Editing a minibinder against cysteine dioxygenase

The target is cysteine dioxygenase from a Rhodospirillaceae bacterium.

Target sequence: MDKLINTGECLSRGQAESYDLISDFCKSVGDLATNYSSAIIASKVPRLLTPLLVDNDFLLPEQRLLKGDDYEKYEIFLCPNDLFSVLAIVWPAGIYSPIHDHQTWCAFGVLEGEIEESKYALVNSQNNLCKANLTESVCHQKGAVTYMSSERNIHRIHNPGKDPAISIHVYGGNYKKIGANVDQIYNT

Starting binder: MLEEIDPKQYFGSSPRALFRDGVFVFIEEFKMADGTPLKYVLNRRTKEHFLVDPDGRVYRQRRR

Predicted starting complex, target first:
């Protein structure tokens, strides 16, 4: 089912010149997305991310920039058949995402710095009162990977460090059509 | 989780003035379960985030 994957147009400069880790990754995710359910895809993507996270060549310099005081998102790959997207997110020191869930499966790993991920369990989503209780916090270092399934769908991202951090995110759809891949925002 | 605040009480300014003066910086737009769009904004002075609805109401999100 390789016809559903096209990585050539979105490759970073470094990946195009040597061993093409991003192309291999995108091909592998495309094969999963063609053959498996969303839950299975999400659980398998983290292992595929690990080789990318030890190789920093695939991001262009402009994909590492902070243009302001908050996070920036950069497209790495957009699957032509809308099966998945790959983004880089650059996080200024101390910045938080909202507490949110997702429209599709997702996975992420840390390329640079550290990322604190807080996970939440749903308490109440009736009457526009989306409440969730903190269940776990994990500080991810460079190379760490994780994913979001229905049991772990609510989380918040934070850069607890003093320098910018970079995470690589894989969403189970076309990020331009699913917006920020956020479905709801929660209260604690 | 979304605690509505009075921006004049909390910031000393209206949301319009906060955006005009570059204190509120738009980051991205989210959609609530009922379809209501919310703007995720950064207060550049405090590094605190807020949500702003279409009617100009401002909400605080708890950090922890």
């Amino acid at each position: 089912m390789d016809k559903l994957i096209n990585t050539g147009e979105c490759l970073s400069r470094g990946q195009a010149e040597s061993y093409d880790l991003i192309s291999d990754f995108c091909k592998s995710v495309g094969d999963l997305a063609t053959n498996y359910s969303s839950a299975i895809i999400a659980s398998k993507v983290p292992r595929l991310l690990t080789p990318l996270l030890v190789d920093n060549d695939f991001l262009l310099p402009e994909q590492r920039l902070l243009k302001g005081d908050d996070y920036e998102k950069y497209e790495i790959f957009l699957c032509p058949n809308d099966l998945f997207s790959v983004l880089a997110i650059v996080w200024p020191a101390g910045i938080y995402s909202p507490i949110h869930d997702h429209q599709t499966w997702c996975a992420f790993g840390v390329l640079e710095g550290e990322i604190e991920e807080s996970k939440y369990a749903l308490v109440n989503s009736q009457n526009n009162l989306c409440k969730a209780n903190l269940t776990e916090s994990v500080c991810h270092q460079k190379g760490a990977v994780t994913y979001m399934s229905s049991e772990r769908n609510i989380h918040r991202i934070h850069n607890p460090g003093k320098d910018p951090a970079i995470s690589i995110h894989v969403y189970g759809g076309n990020y331009k059509k699913i917006g920020a891949n956020v479905d709801q925002i929660y209260n604690t | 989780m979304l605690e509505e605040i009075d921006p004049k009480q909390y910031f000393g300014s209206s949301p319009r003035a906060l955006f005009r003066d570059g204190v509120f910086v738009f980051i991205e737009e989210f959609k609530m379960a009922d379809g209501t769009p919310l703007k995720y904004v950064l207060n550049r002075r405090t590094k605190e985030h807020f949500l702003v609805d279409p009617d100009g109401r401002v909400y605080r999100q708890r950090r922890r």

All structures and binding outcomes here are computational predictions, and none has been measured.

Q: What does I27->W/E28->Y, in the binder's first strand, do to the starting design?

A: Predicted binding is much weaker, so the start remains the running best. There, I27 rests against target D70 and Y71, while E28 hydrogen-bonds to target Y71 and forms a salt bridge with target K73. The candidate has no reliable pose. Added bulk, lost charge or both could be responsible.

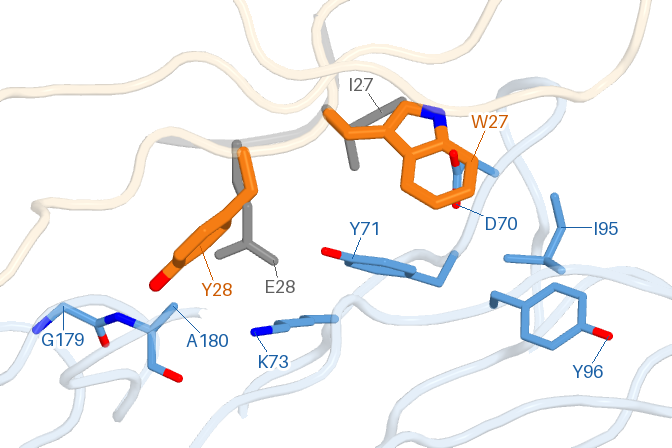
I27->W/E28->Y overlaid on the earlier pose near target D70, Y71 and K73, with old side chains gray, new ones orange and target residues blue. Here and below, any dashes link polar atoms that lie close in one sampled model; only those that persist from model to model count as bonds in the text.

Q: How does E28->L/R64->Y fare?

A: The modelled interface deteriorates sharply, and the binder cannot be placed with confidence. Its last residue, R64, only grazed target R156 and T188. Suspicion therefore falls on leucine, which cannot replace the acid's bonds to target Y71 and K73.

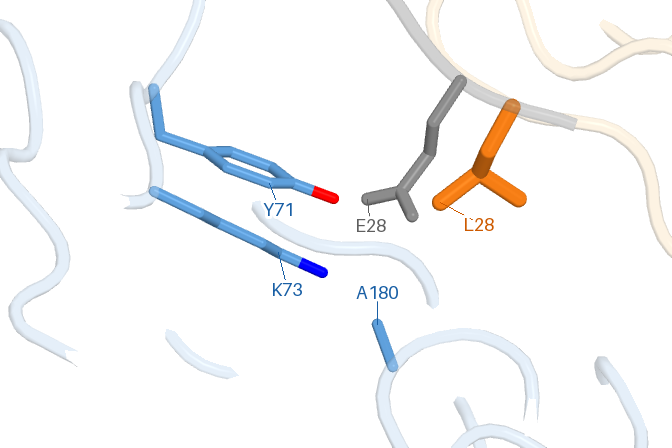
E28->L with target Y71, K73 and A180.

Q: What follows from L2->N/Y40->K?

A: Predicted binding is weaker, with no dependable pose. Binder L2 hardly reached target N187, but Y40, in the second strand, lay against target Y71 and P98 and hydrogen-bonded to the backbone of Y96. Lysine may be a poor substitute between those rings, though the edits are not separated.

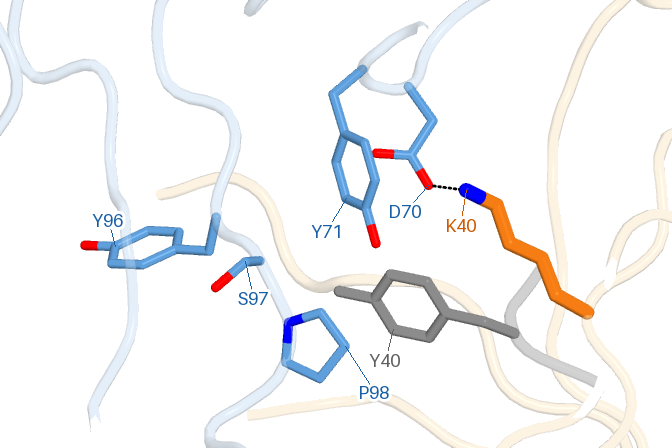
Y40->K with target Y71, Y96 and P98.

Q: And E28->F/R64->E?

A: The modelled interface deteriorates greatly, leaving the pose uncertain. Phenylalanine offers neither a hydrogen bond to target Y71 nor a charge for K73. Every candidate so far that removes this acid does badly, although each carries a second edit.

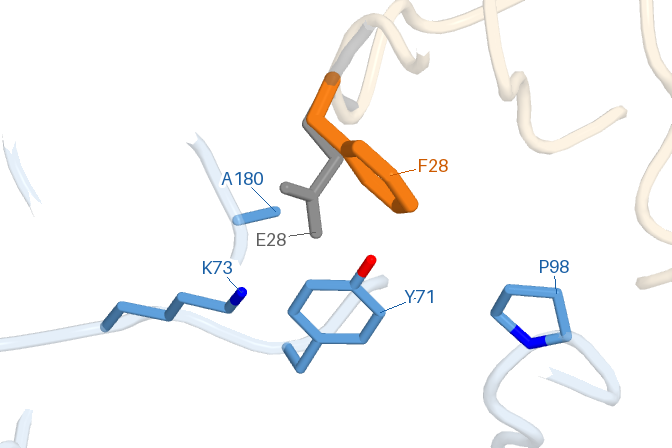
E28->F overlaid on the earlier pose, with target Y71, K73 and P98.

Q: What happens with E28->D/R44->L?

A: The modelled interface improves, and this candidate becomes the running best. The shorter acid keeps the links to target Y71 and K73 and also packs against K73. In a binder loop, L44 gives up arginine's salt bridge and only brushes target D69.

The pose shifts too. Binder F30 trades target I185 for H100, and binder K31 reaches target G179 and the backbone of K177. Binder A33 leaves target Q184, and binder Y40 loses its backbone hydrogen bond. A closer fit around aspartate is plausible, but neither edit can be credited alone.

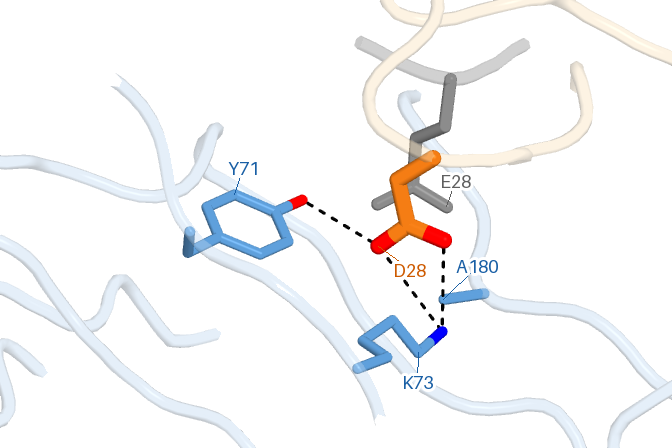
E28->D with target Y71, K73 and A180.

Q: What does F30->R do in the first strand?

A: Predicted binding becomes far weaker, and no convincing pose emerges. The phenylalanine sat among target P98, H100, A180 and V182. This largely nonpolar patch probably offers little to compensate a buried charge.

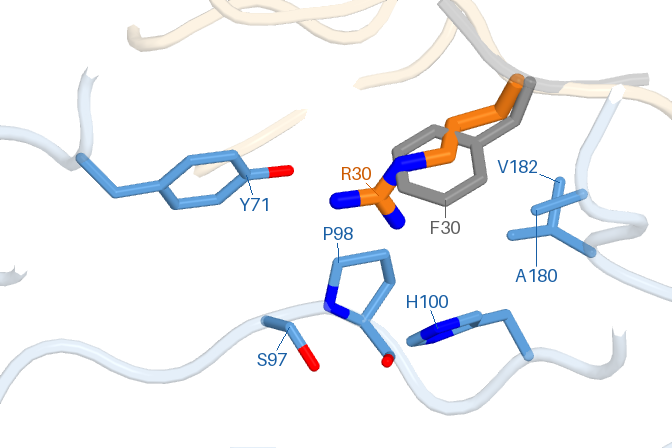
F30->R overlaid on the earlier pose, with target P98, H100, A180 and V182.

Q: How about F30->H?

A: Again the modelled interface deteriorates severely, with no trustworthy placement. Histidine keeps a ring but is smaller and more polar. The patch around target P98 and V182 seems to need hydrophobic surface as well as a flat shape.

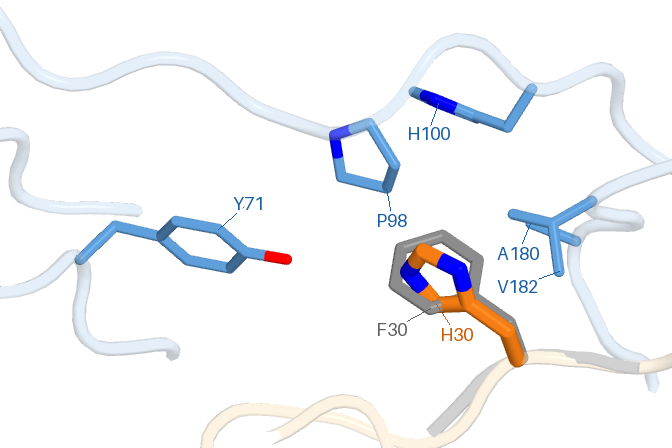
F30->H overlaid on the earlier pose, with target P98, H100 and V182.

Q: What comes of Y40->F/L51->F?

A: Predicted binding is stronger, and both edits join the running best. Binder F40 keeps the packing on target Y71 and P98, shedding a hydroxyl at a position whose hydrogen bond was already gone. In the third strand, L51 touched target V182, and F51 reaches P98 as well. Together the rings probably cover this nonpolar surface more fully.

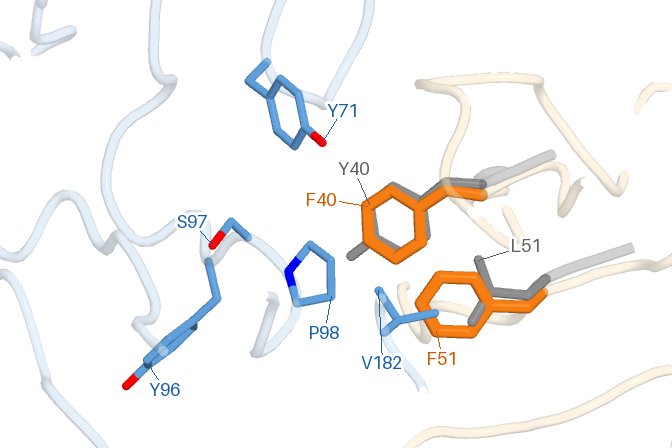
Y40->F/L51->F with target Y71, P98 and V182.

Q: Does K31->R, in the first strand, make a difference?

A: Predicted binding is essentially unchanged, so lysine stays. Arginine keeps the hydrogen bond to the backbone of target K177 and the main-chain pairing with A180 and V182, while losing contact with G179. The two long, positive side chains appear to serve about equally.

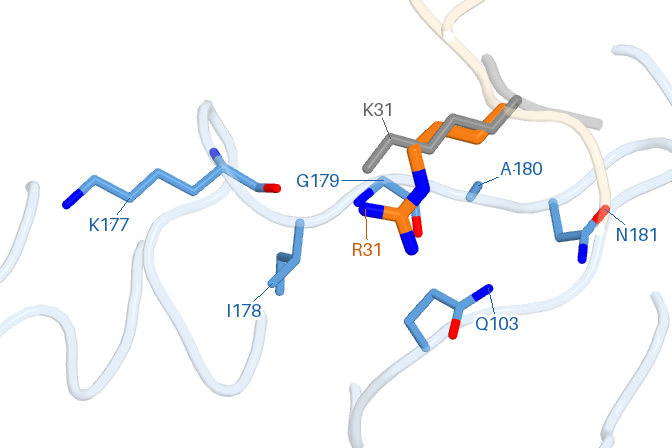
K31->R with target K177, G179 and A180.

Q: What is the effect of D28->L?

A: The modelled interface deteriorates drastically. The binder adopts a different pose, with L28 against target C26 and K27, and the bonds to target Y71 and K73 are gone. This single edit supports the inference that the acid helps hold the binder at its site.

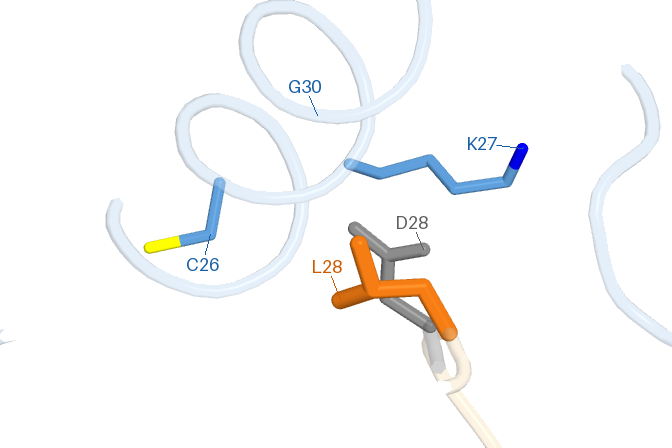
D28->L with target C26, K27 and G30, the old binder overlaid on the new pose.

Q: And I27->D, next door?

A: Predicted binding is much weaker, and the pose is unresolved. Isoleucine packed against target D70 and Y71. Aspartate removes that hydrophobic surface and would bring a negative charge near D70, so what suits one position may be repelled at its neighbour.

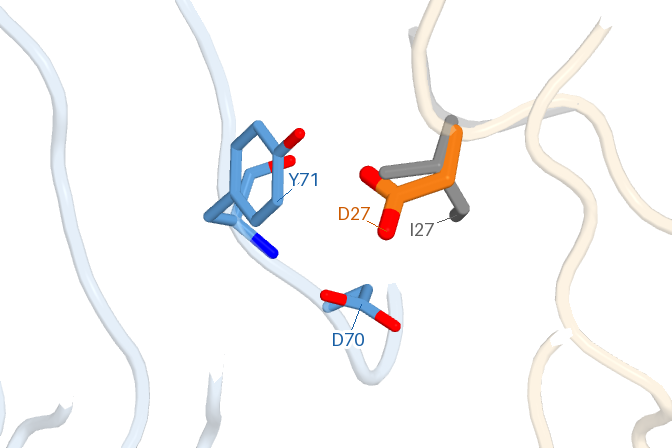
I27->D overlaid on the earlier pose, with target D70 and Y71.

Q: Where does P15->A/R63->I/R64->Q lead?

A: The modelled interface improves, and all three edits are carried forward. In the binder's tail, R63 sat close to the like charge of target R156, whereas I63 packs against target I99. Replacing repulsion with nonpolar contact is a likely explanation. Position 15, in a helix, and position 64 make no consistent target contact before or after, but their contribution cannot be excluded.

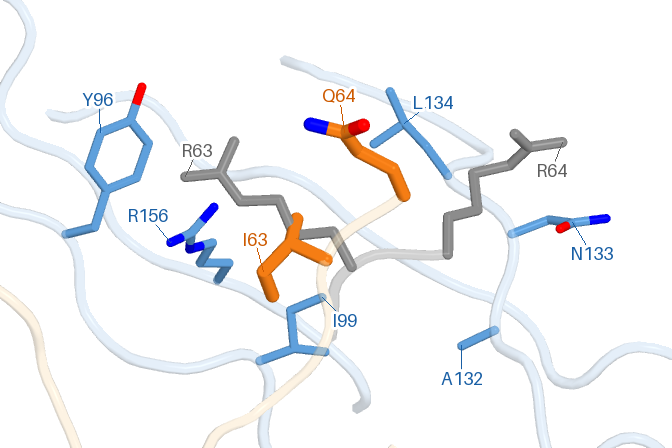
R63->I/R64->Q with target Y96, I99 and R156.

Q: How does L38->M/F51->H/Q61->F turn out?

A: Predicted binding is far weaker, with no credible pose. Binder L38 only skimmed target V182. Histidine makes the ring facing target P98 and V182 more polar, and F61 cannot offer glutamine's side-chain hydrogen bond to the backbone of target I99. Either loss could matter.

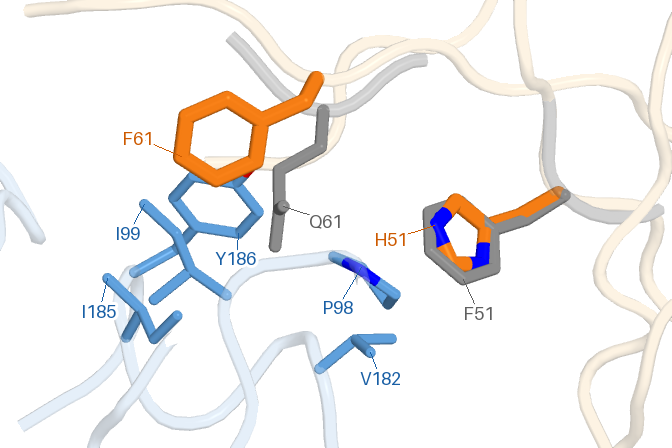
F51->H/Q61->F overlaid on the earlier pose, with target P98, I99 and V182.

Q: What about I27->L/D28->F?

A: The modelled interface deteriorates heavily. The binder leaves target D70, Y71 and K73 for another pose, where L27 touches target Y19 and F28 lies against target Y19, I22, S23, C26 and F77. That packing does not make up for the move, which again accompanies loss of the acid.

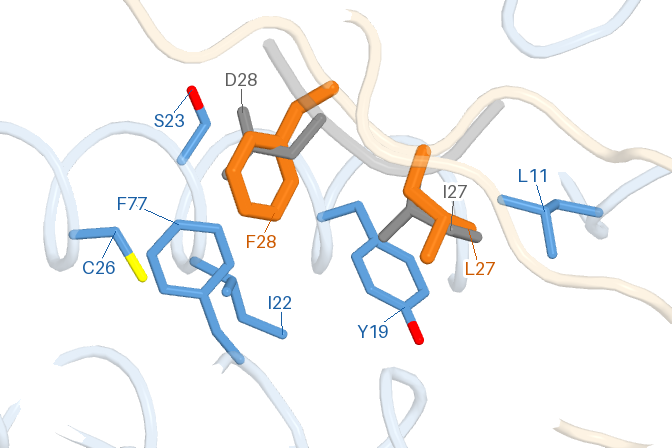
I27->L/D28->F with target Y19, I22, C26 and F77, the old binder overlaid on the new pose.

Q: What results from L2->Y/F30->Y/Q61->Y?

A: Predicted binding is weaker, and the pose shifts. Binder position 2 moves from target V182 and D183 to L129, I185 and N187. Binder Y30 hydrogen-bonds to target Y71 and trades A180 for I185. Binder Y61 still bonds to the backbone of target I99 but packs on P98 instead of I99.

Meanwhile, binder K31 leaves target K177, G179 and A180 to pair with the main chain of D183 and I185, and binder M32 meets target N128. The slipped strand pairing may cost more than the new contacts return, but no single tyrosine can be blamed.

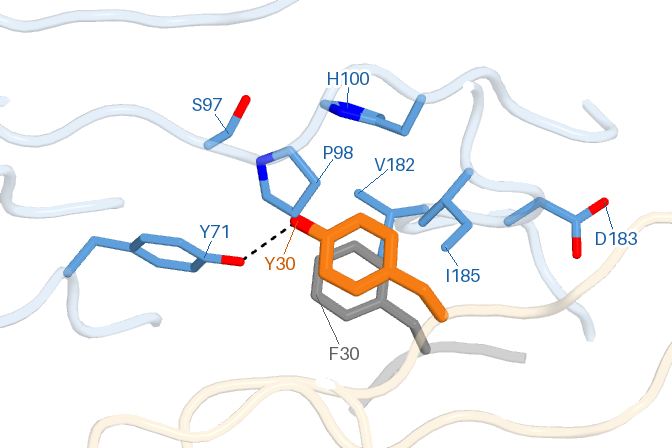
F30->Y with target Y71, P98, H100, V182 and I185.

Q: What does F30->V/F40->K/Q61->W bring?

A: The modelled interface deteriorates steeply, and the binder has no settled placement. Both edited phenylalanines lay on target P98. Valine is much smaller, lysine is charged, and tryptophan adds bulk where glutamine bonded to the backbone of target I99. Any of these could spoil the fit.

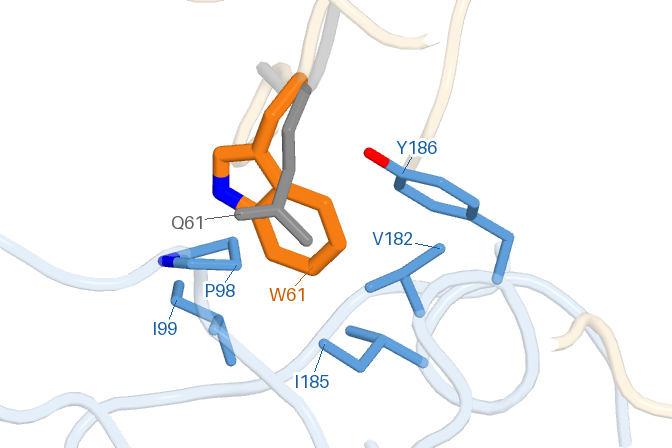
Q61->W overlaid on the earlier pose, with target P98, I99 and V182.

Q: How does K31->I compare?

A: Predicted binding is stronger, making this the running best. Isoleucine keeps the main-chain bond to target A180 but loses lysine's contacts with K177, G179 and V182, so the contacts do not explain the gain. Perhaps a beta-branched residue steadies the binder's strand, or removing a positive charge helps near target K176 and K177.

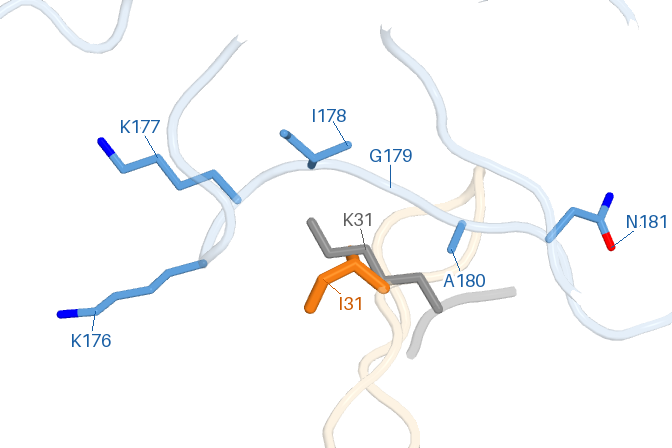
K31->I with target K176, K177, G179 and A180.

Q: What happens with H49->F, in the third strand?

A: Predicted binding is much weaker, with no reliable pose, and histidine is retained. It both packed against and hydrogen-bonded to target D70. Phenylalanine cannot make that bond and would probably leave the target's acid facing a nonpolar ring.

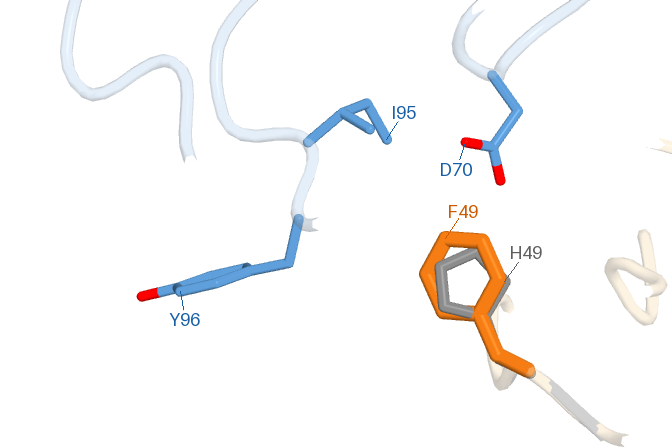
H49->F overlaid on the earlier pose, with target D70, I95 and Y96.

The best design overall carries P15->A/E28->D/K31->I/Y40->F/R44->L/L51->F/R63->I/R64->Q. Its modelled interface is confident, and its predicted binding is far stronger than that of the start.

Final binder: MLEEIDPKQYFGSSARALFRDGVFVFIDEFIMADGTPLKFVLNLRTKEHFFVDPDGRVYRQRIQ

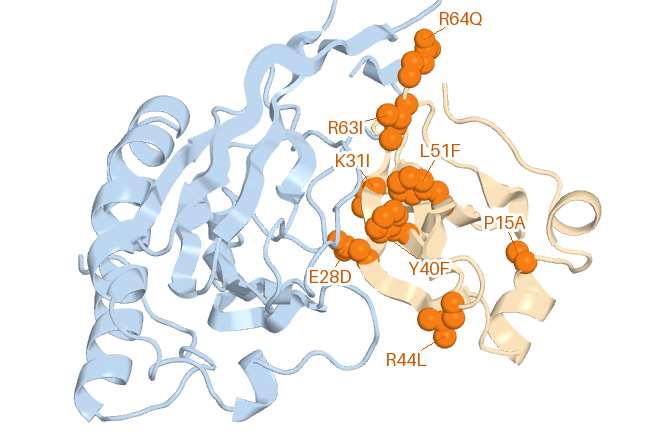
The final complex, with the target pale blue, the binder pale orange and side chains that differ from the start as orange spheres.

Against this target, the predictions favor an acid at binder position 28, facing target Y71 and K73, with aspartate in the best design. They favor hydrophobic I27 beside it and hydrogen-bonding H49 at target D70. Binder L42 and K47 also contact target D69, though neither was varied.

The nonpolar surface around target P98 is best served by phenylalanines at binder positions 30, 40 and 51, with the evidence clearest at 30. Isoleucine is preferred at binder position 31, whose backbone pairs with target A180. In the binder's tail, the favored combination has Q61 bonding to the backbone of target I99 and nonpolar I63 packing against that residue, while the backbones of R62 and Q64 pair with target Y186.

The predictions argue against a nonpolar or aromatic residue at binder position 28, an acid at 27, arginine or histidine at 30, and phenylalanine at 49. Lysine at 40, histidine at 51, aromatics at 61 and a positive charge near target R156 also look unfavorable, though these were only changed alongside other edits.